# An antibody Fv against a Paenibacillus CdiI immunity protein

The starting design was an antibody Fv modelled against a CdiI immunity protein domain-containing protein from Paenibacillus, of which the sequence shown may be a single domain.

Target sequence: MSKSKNLDTYKWFISGYFNISYRWNELEMAINNFIEYEEKKEVEKLLAEVNFIKELGDWEYLRKVNIETAEIYYDEDRNKEFIRIMISVLTEKLKV

Starting design: VH: QVQLQESGPGLVKPSETLSLTCTVSGFSVSNHDFHWVRQAPGKGLEWLGVIDRFGDTKYNTPFTSRLTISVDTSKNQFSLKLSSVTAADTAVYYCARYRPAFLDHWGQGTLVTVSS VL: EIVLTQSPDFQSVTPKEKVTITCRASQSLYPPIHWYQQKPDQSPKLLIKHTSTLESGIPSRFSGSGSGTDFTLTINSLEAEDAATYYCQQWSASRLTFGQGTKLEIK

Predicted structure:
Amino acid sequence: MSKSKNLDTYKWFISGYFNISYRWNELEMAINNFIEYEEKKEVEKLLAEVNFIKELGDWEYLRKVNIETAEIYYDEDRNKEFIRIMISVLTEKLKV
Amino acid sequence: QVQLQESGPGLVKPSETLSLTCTVSGFSVSNHDFHWVRQAPGKGLEWLGVIDRFGDTKYNTPFTSRLTISVDTSKNQFSLKLSSVTAADTAVYYCARYRPAFLDHWGQGTLVTVSS
Amino acid sequence: EIVLTQSPDFQSVTPKEKVTITCRASQSLYPPIHWYQQKPDQSPKLLIKHTSTLESGIPSRFSGSGSGTDFTLTINSLEAEDAATYYCQQWSASRLTFGQGTKLEIK
């Protein structure tokens, strides 16, 4: 079975839940809103996609995705921390 | 109960400024983002812009030079001003609450007529 | 700017029929589209969110589907109260756009 390599759910999250108004210190609130409003299967997809981003380790690719999808201009260290926080919060909420 | 209600003059003269207020009850404006949408008689929905809970705004491109959206957290209100109006600005104006990426609560709308 | 094009603009329909309305995006959407119903002299009402999720209180005869650039709203057994104008909507890059609307009238 081929695994998905697209980031559609991640792009959905950053463009819809984290986009305009959310500052760095509100990332957890944006994740909680996503968990509240989306079905569990979509939350599981989001976690799988951010784990894939971490495993891939192509932080320049993520930087381009963030800029192109949501006009998020983070440097590499901030993008790494962004993904770390997302994995941490999503894993805790899903108890995987 | 969550409600949004538009208010303001129903008649505005050409070249003047259209000014509307959306009053929010049942929750705080400081926790959400809010949109203005309008609908000319017999026409479709047209997005005007958004104000986030920090007071930052984004306007639809045709309106960037004429539109101002603002928030007054002490009154639990947000407002729209549209300058230099013409008959083309005659419409029903709606305020609406953003839930990521859709509008889940709408006001009842208020008709603003730009008199000729 | 993402343009949403609905089809048809207008349809005269018979109760109990299956009705399909389409929404085509000028490019692939992130996030997915949403659907609104607007009855005469009323505010729009959210009908379907995230392509296919019915909003609370919406009858199960409504359904949504699609991906990429092509999305549909289906009414499986039309009722007279479903006579309204339907709008698709997207949000991307901090900009919100609507389709031009599809008006359904009862024959």
């Amino acid at each position: 079975m081929s695994k998905s390599k697209n980031l559609d759910t991640y792009k959905w999250f950053i463009s819809g839940y984290f986009n305009i108004s959310y500052r760095w210190n509100e990332l957890e609130m944006a994740i909680n809103n996503f968990i509240e409003y989306e079905e569990k299967k979509e939350v599981e997809k989001l976690l799988a996609e951010v784990n894939f981003i971490k495993e891939l380790g192509d932080w320049e690719y993520l930087r381009k995705v963030n800029i192109e999808t949501a006009e998020i201009y983070y440097d590499e260290d901030r993008n790494k921390e962004f993904i770390r926080i997302m994995i941490s919060v999503l894993t805790e909420k899903l108890k995987v | 109960q969550v409600q949004l209600q538009e208010s303001g003059p129903g008649l505005v003269k050409p070249s003047e400024t259209l000014s509307l207020t959306c009053t929010v009850s049942g929750f705080s404006v400081s926790n959400h983002d809010f949109h203005w949408v309008r609908q000319a008689p017999g026409k479709g929905l047209e997005w005007l812009g958004v104000i986030d809970r920090f007071g930052d705004t984004k306007y639809n491109t045709p309106f960037t030079s004429r539109l101002t959206i603002s928030v007054d957290t002490s009154k639990n209100q947000f407002s729209l001003k549209l300058s230099s109006v013409t008959a083309a600005d005659t419409a029903v104006y709606y305020c609406a609450r953003y839930r990521p990426a859709f509008l889940d609560h709408w006001g009842q709308g208020t008709l603003v007529t730009v008199s000729s | 700017e993402i343009v949403l094009t609905q089809s048809p603009d207008f349809q005269s329909v018979t109760p109990k029929e299956k009705v399909t309305i389409t929404c085509r995006a000028s490019q692939s959407l992130y996030p997915p589209i949403h659907w609104y119903q607007q009855k005469p002299d009323q505010s729009p009402k959210l009908l379907i969110k995230h392509t296919s999720t019915l909003e609370s209180g919406i009858p199960s005869r409504f359904s949504g589907s699609g991906s990429g650039t092509d999305f549909t709203l289906t009414i499986n057994s039309l009722e007279a109260e479903d006579a309204a104008t339907y709008y698709c909507q997207q949000w991307s890059a901090s900009r919100l756009t609507f389709g031009q609307g599809t008006k359904l009238e009862i024959k």

Numbering ran sequentially along each chain. Light-chain P31, P32 and H50 and heavy-chain A101 gathered around target W12, while heavy-chain V50 and D52 and light-chain W91 and S94 met the loop residue I20 of the target. Light-chain W91 and heavy-chain Y98 hydrogen-bonded to the target backbone at S15 and G16, respectively. Heavy-chain F54 lay against target R23 and E26, and heavy-chain R99 and P100 reached target Y37.

All structures and binding effects described here were computed, and none was measured. Each round began from the best design so far, and swaps were carried forward only where stated.

## Around target W12 and Y37

Round 1 combined light-chain Y30W, P31L, P32I and W91Y. Following these swaps, predicted binding was reduced. Both prolines had rested on target W12, Y30 had covered target D8 and K11, and W91 had bonded to the backbone of target S15. The variant could not be placed reliably, so the cause stayed unresolved.

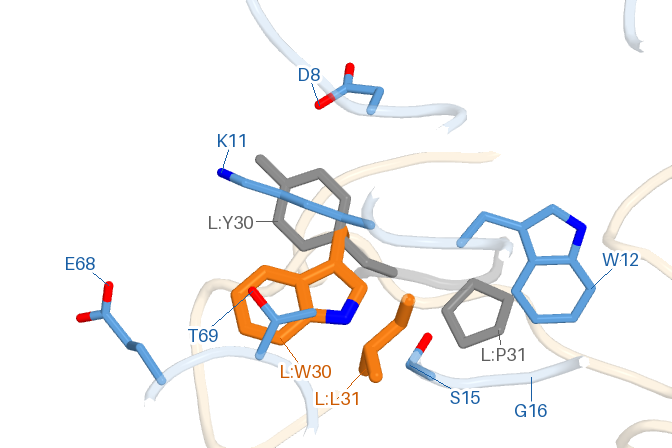
Light-chain Y30W and P31L near target D8, K11, W12 and S15, with old side chains in gray, new ones in orange and target residues in blue. In every panel, a dashed line is a polar contact in that particular model; a bond that most other predictions lack is treated as absent in the text.

In round 2, the binder bearing heavy-chain R99M and F102L with light-chain P31T and A93S was predicted to perform like the best design so far. The methionine still touched target Y37 but lacked arginine's hydrogen bond, the threonine stayed on target W12, and the leucine made no lasting contact. A backbone bond formed between light-chain S93 and target T69, while one between light-chain Y30 and target S15 disappeared. Gains and losses may have cancelled.

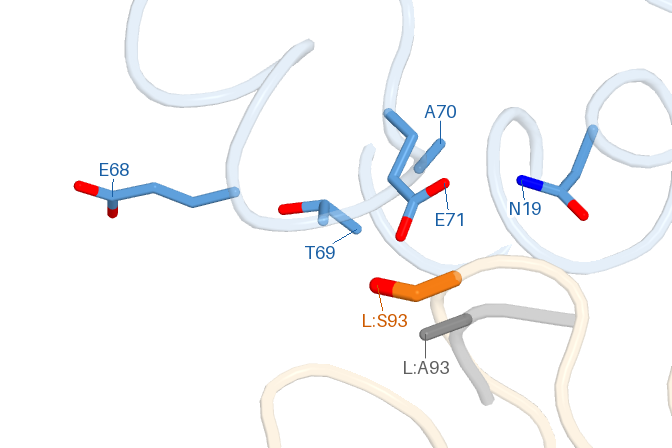
Light-chain A93S beside target E68, T69 and A70.

## Target I20, S21 and the rim of the site

Round 3 tested heavy-chain D33E alone, and the variant's predicted engagement likely faded. The aspartate in CDR-H1 had made no persistent contact and the glutamate variant had no dependable pose, so contacts did not explain the result.

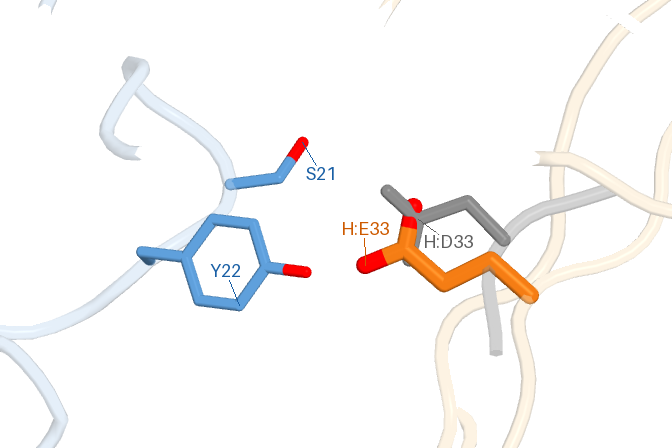
Heavy-chain D33E near target S21 and Y22.

Following heavy-chain D52E and K58L in round 4, computed binding was reduced. In CDR-H2, D52 had leaned on target I20 and K58 had grazed target E71. No trustworthy pose emerged, though a longer acid might have crowded the target loop.

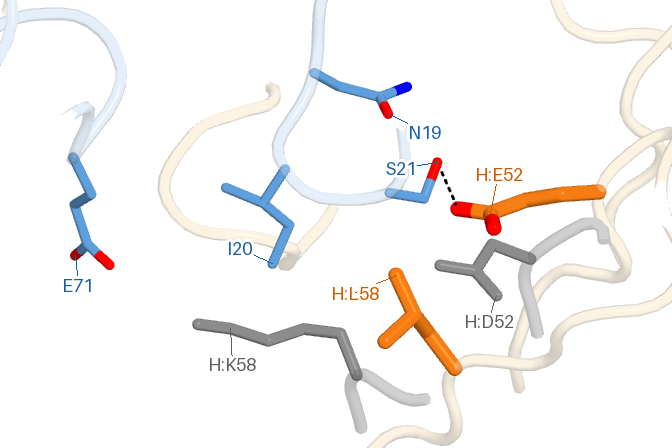
Heavy-chain D52E and K58L near target I20, S21 and E71.

In round 5, the binder bearing light-chain H50I was predicted to underperform the best design so far. This CDR-L2 histidine had touched target W12 and hydrogen-bonded to target E38. Isoleucine's side chain could not supply that bond, a plausible cost, although the new pose was uncertain.

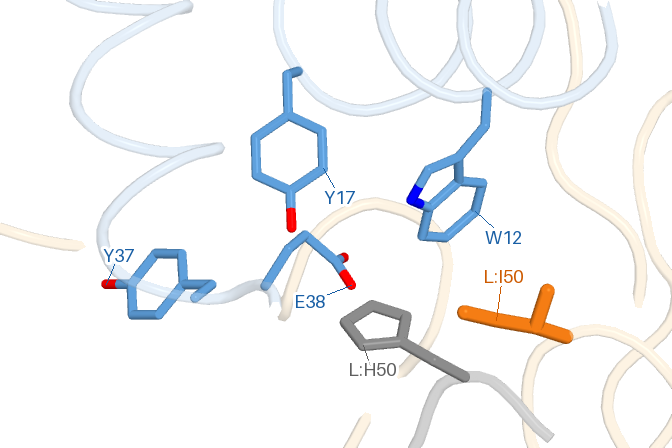
Light-chain H50I near target W12, Y37 and E38.

Round 6 joined heavy-chain D33E, D56I and A101G with light-chain S94L. Predicted engagement likely intensified, and all four swaps were carried forward. Light-chain L94 spread across target I20, A70 and E71, where serine had met only I20. Heavy-chain E33 now hydrogen-bonded to target S21, I56 brushed target I20, and G101 eased away from target W12 as heavy-chain P100 came against it. Light-chain A93 gained a backbone bond to target T69, and light-chain Y30 lost its bond to target S15.

More nonpolar cover around target I20 may have helped, but no swap could be credited alone. Since D33E had done worse by itself, its effect apparently depended on its companions.

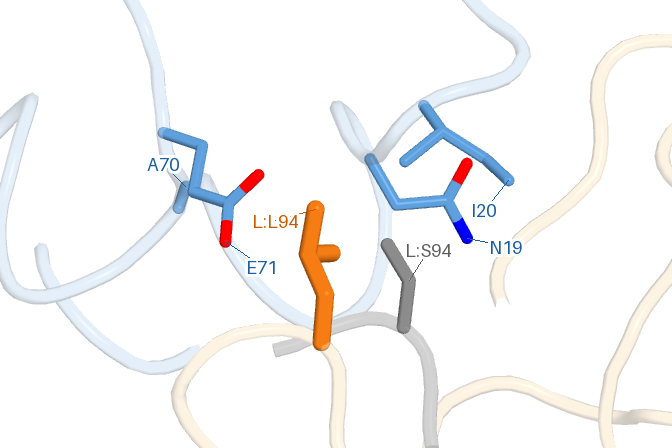
Light-chain S94L among target N19, I20, A70 and E71.

Following light-chain A93N in round 7, modelled binding was reduced. This CDR-L3 position kept its backbone bond to target T69, but heavy-chain F54 left target E26 and heavy-chain P100 left target W12. The larger side chain may have subtly disturbed how the Fv sat.

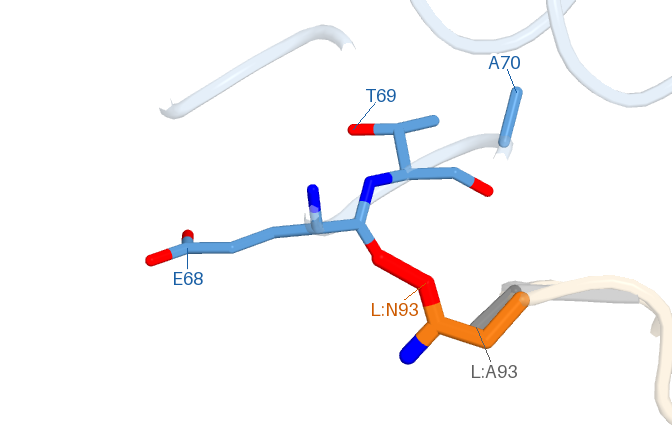
Light-chain A93N beside target E68, T69 and A70.

In round 8, the binder bearing heavy-chain D52G was predicted to outperform the best design so far, and the swap was kept. Aspartate had pressed on target I20 and S21, whereas glycine hardly reached them. Neighbouring heavy-chain R53 now settled against target S21, and in this design it hydrogen-bonded there and formed a salt bridge with target E26. Removing the acidic side chain probably gave the arginine room or freedom to engage.

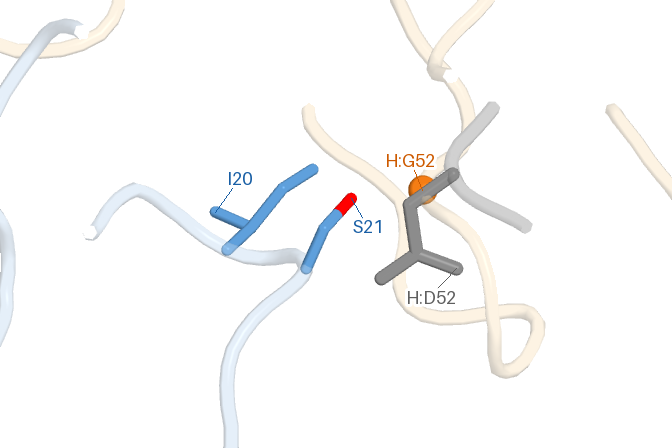
Heavy-chain D52G beside target I20 and S21.

Round 9 paired heavy-chain T57P with light-chain L94Y, and predicted engagement likely faded sharply. The tyrosine reached target N19 and bonded to the backbone of target I20, but gave up leucine's contact with target E71. The proline lost threonine's faint touch on target I20 and may have strained CDR-H2. Either swap could have been responsible.

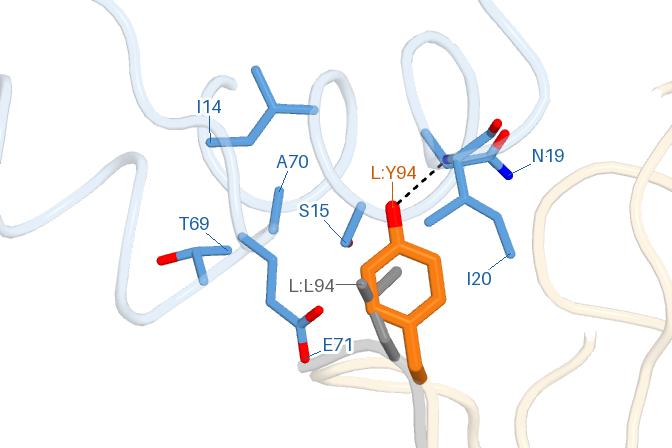
Light-chain L94Y among target N19, I20, A70 and E71.

## From the target's W12 helix to E26 and E71

Following heavy-chain E33S and R53L with light-chain P31L and W91V in round 10, predicted binding was greatly reduced. The swaps removed side chains that had bonded to target S21, E26 and the S15 backbone, along with a proline on target W12. Losing these polar links together was a plausible cause, but no reliable pose was available to check it.

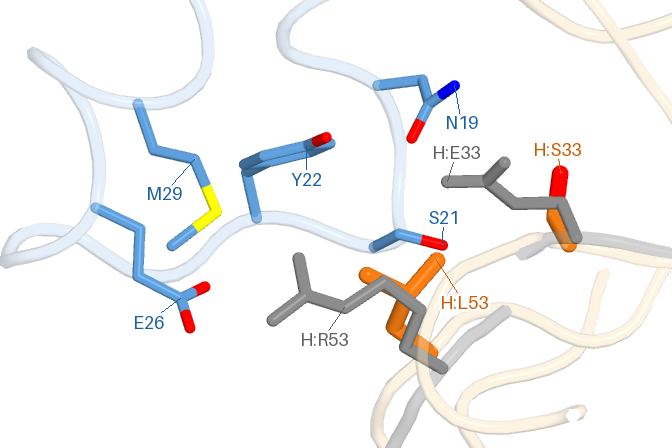
Heavy-chain R53L and E33S, overlaid on the earlier design's pose, near target N19, S21, Y22 and E26.

In round 11, the binder bearing heavy-chain R53N, K58R and P100Y with light-chain Y30L was predicted to underperform the best design so far. Heavy-chain N53 touched target S21 without the former hydrogen bonds or salt bridge, and light-chain L30 kept target D8 but lost W12 and a bond to E42. Heavy-chain R58 preserved lysine's salt bridge to target E71, while heavy-chain Y100 traded target W12 for Y37 and a bond to target N33. The new contacts apparently failed to repay the losses.

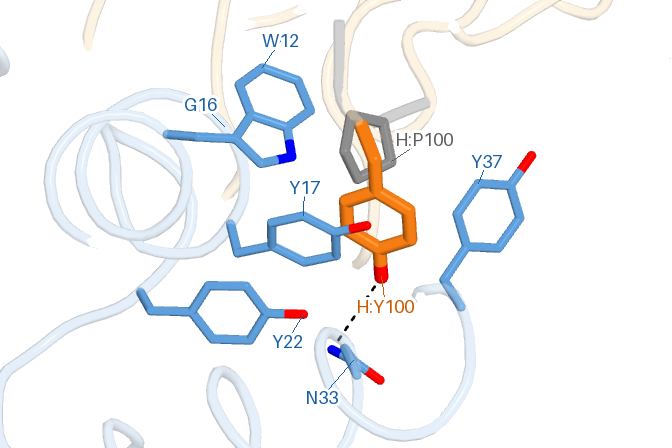
Heavy-chain P100Y near target W12, Y17, N33 and Y37.

Round 12 isolated light-chain W91Q, and modelled engagement likely faded. Glutamine retained the bond to the backbone of target S15, yet the pose shifted. Despite some new contacts elsewhere, heavy-chain E33 and F54 both came off target S21. This suggested that tryptophan's bulk helped position the Fv.

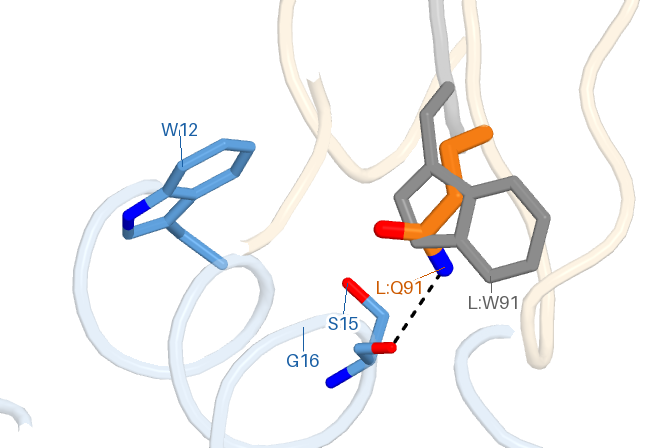
Light-chain W91Q beside target W12, S15 and G16.

Following heavy-chain I56L and K58V with light-chain Y30R and P31L in round 13, computed binding fell steeply. The replaced residues had contacted target I20, E71, D8, W12 and E42. Valine could not reproduce lysine's salt bridge to target E71, but without a credible pose that explanation remained tentative.

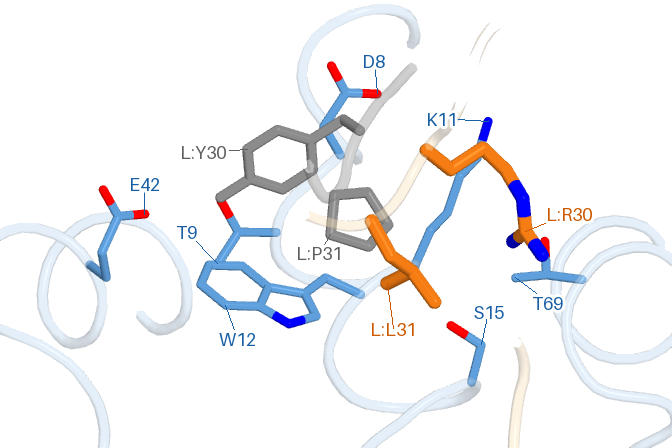
Light-chain Y30R and P31L near target D8, K11, W12 and E42.

In round 14, the binder bearing heavy-chain R53K and light-chain Y30L was predicted to fall far short of the best design so far. Lysine bonded to target Y22 but lost arginine's bonds to S21 and its bridge to E26. Leucine only skimmed target D8 and K11, giving up W12 and E42. Positive charge alone seemed a poor substitute for arginine's branched donor group, though the lost tyrosine may also have mattered.

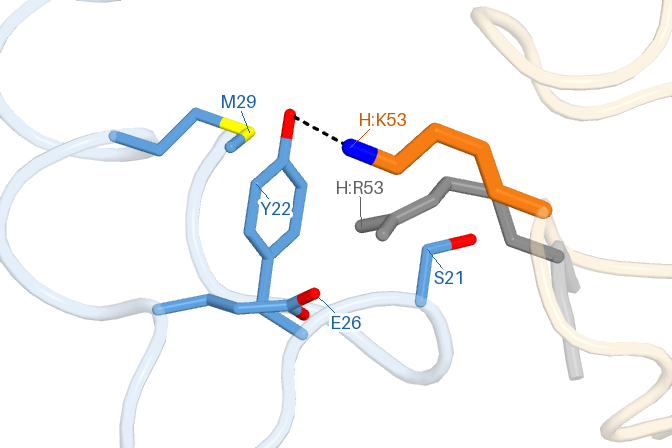
Heavy-chain R53K near target S21, Y22 and E26.

## The target loop from N19 to R23

Round 15 combined heavy-chain E33T and R99L with light-chain E55H and L94Y, and predicted engagement likely weakened greatly. The threonine kept a bond to target S21 without glutamate's close packing, and the leucine lost arginine's bond and most of its contact with target Y37. The tyrosine exchanged target A70 for N19, while light-chain position 55 stayed out of steady contact. Heavy-chain F54 and P100 also left target S21 and W12, respectively, so several losses may have added up.

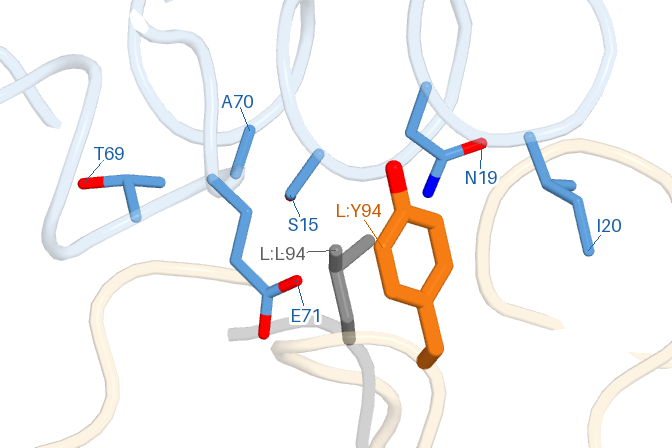
Light-chain L94Y beside target N19, I20, A70 and E71.

Following heavy-chain F54Y and light-chain P31S in round 16, predicted binding was enhanced, and both swaps were kept. Tyrosine preserved the ring's contacts with target S21, R23 and E26 and added a hydrogen bond to E26. Serine remained on target W12, although heavy-chain P100 left it. Heavy-chain K58 gained target I20, and light-chain Y30 gained target T69. The tyrosine hydroxyl was an attractive explanation, but neither swap was tested alone.

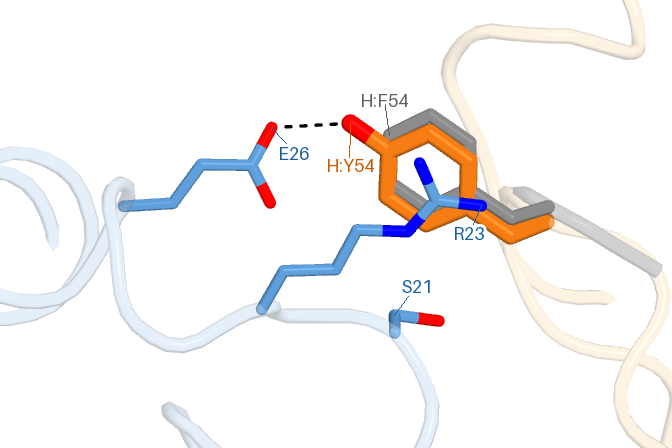
Heavy-chain F54Y beside target S21, R23 and E26.

In round 17, the binder bearing heavy-chain E33Y was predicted to underperform the best design so far by a wide margin. Glutamate had bonded to target N19 and S21, while tyrosine kept only the N19 bond and leaned on S21 and Y22. Heavy-chain R53 lost its bond to the backbone of target S21, and heavy-chain Y54 lost contact there too. The ring probably crowded this polar cluster.

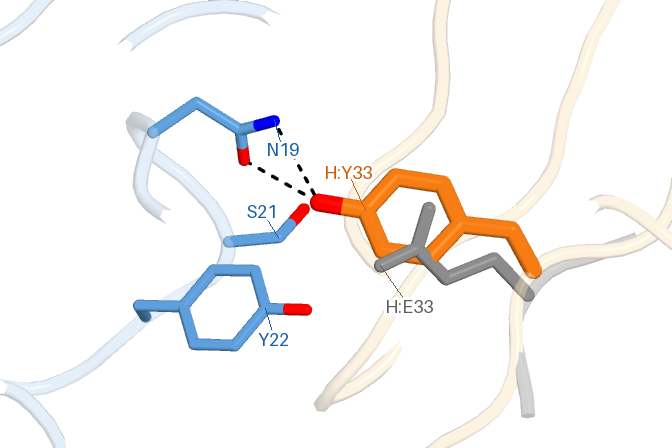
Heavy-chain E33Y beside target N19, S21 and Y22.

Round 18 brought together heavy-chain R53K, K58D and Y98R with light-chain A93S, and computed engagement likely faded markedly. Heavy-chain K53 kept the bridge to target E26 but not the bonds to S21. Heavy-chain D58 lost target I20 and E71, consistent with repulsion between acids. Heavy-chain R98 lacked tyrosine's bond to the backbone of target G16, and light-chain W91 lost its bond to target S15 as light-chain S93 formed one. The separate costs could not be untangled.

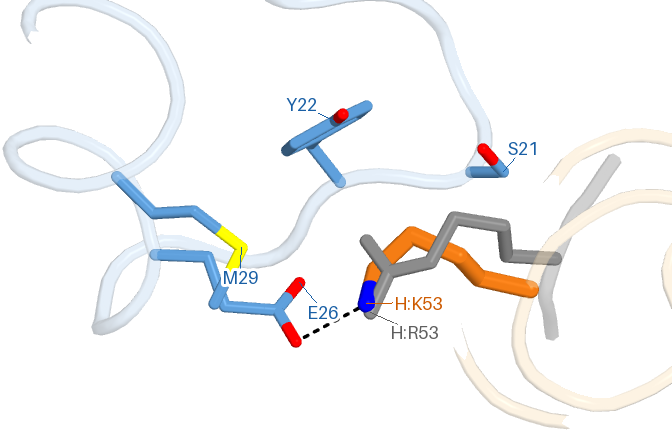
Heavy-chain R53K near target S21, Y22, E26 and M29.

## The whole interface

The best design overall came from round 16 and was predicted to bind far better than the start, with a confidently modelled interface. It carried heavy-chain D33E, D52G, F54Y, D56I and A101G, and light-chain P31S and S94L.

Final design: VH: QVQLQESGPGLVKPSETLSLTCTVSGFSVSNHEFHWVRQAPGKGLEWLGVIGRYGITKYNTPFTSRLTISVDTSKNQFSLKLSSVTAADTAVYYCARYRPGFLDHWGQGTLVTVSS VL: EIVLTQSPDFQSVTPKEKVTITCRASQSLYSPIHWYQQKPDQSPKLLIKHTSTLESGIPSRFSGSGSGTDFTLTINSLEAEDAATYYCQQWSALRLTFGQGTKLEIK

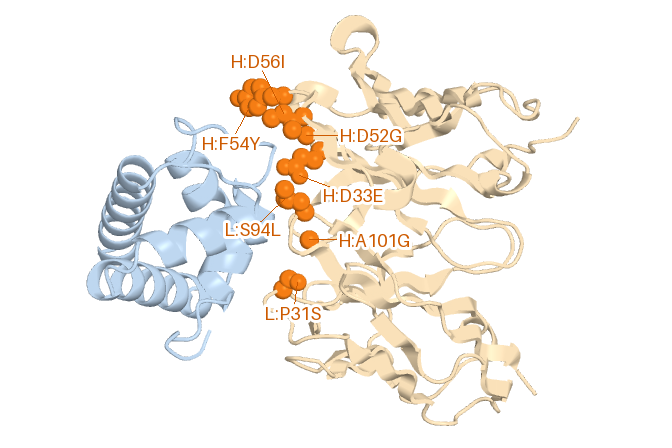
The final complex, with the target in pale blue, the binder in pale orange and side chains that differ from the start as orange spheres.

The predictions favored a polar cluster around target N19, S21 and E26, built from heavy-chain glutamate at 33, arginine at 53 and tyrosine at 54, with glycine at 52 apparently making room. They favored aliphatic cover for target I20 from heavy-chain I56 and light-chain L94, and a positive charge at heavy-chain 58 facing target E71. Along the target helix, they favored aromatic donors at light-chain 91 and heavy-chain 98 for the backbone of target S15 and G16, with light-chain Y30 and compact residues at 31 and 32 against target W12.

Single swaps argued against tyrosine at heavy-chain 33, and against isoleucine at light-chain 50, glutamine at 91 and asparagine at 93. Combined swaps argued, less directly, against replacing heavy-chain R53 or light-chain Y30, removing the positive charge at heavy-chain 58, or placing leucine at light-chain 31 or tyrosine at light-chain 94. Overall, the predictions favored side chains that left their neighbours' bonds to target S21 intact.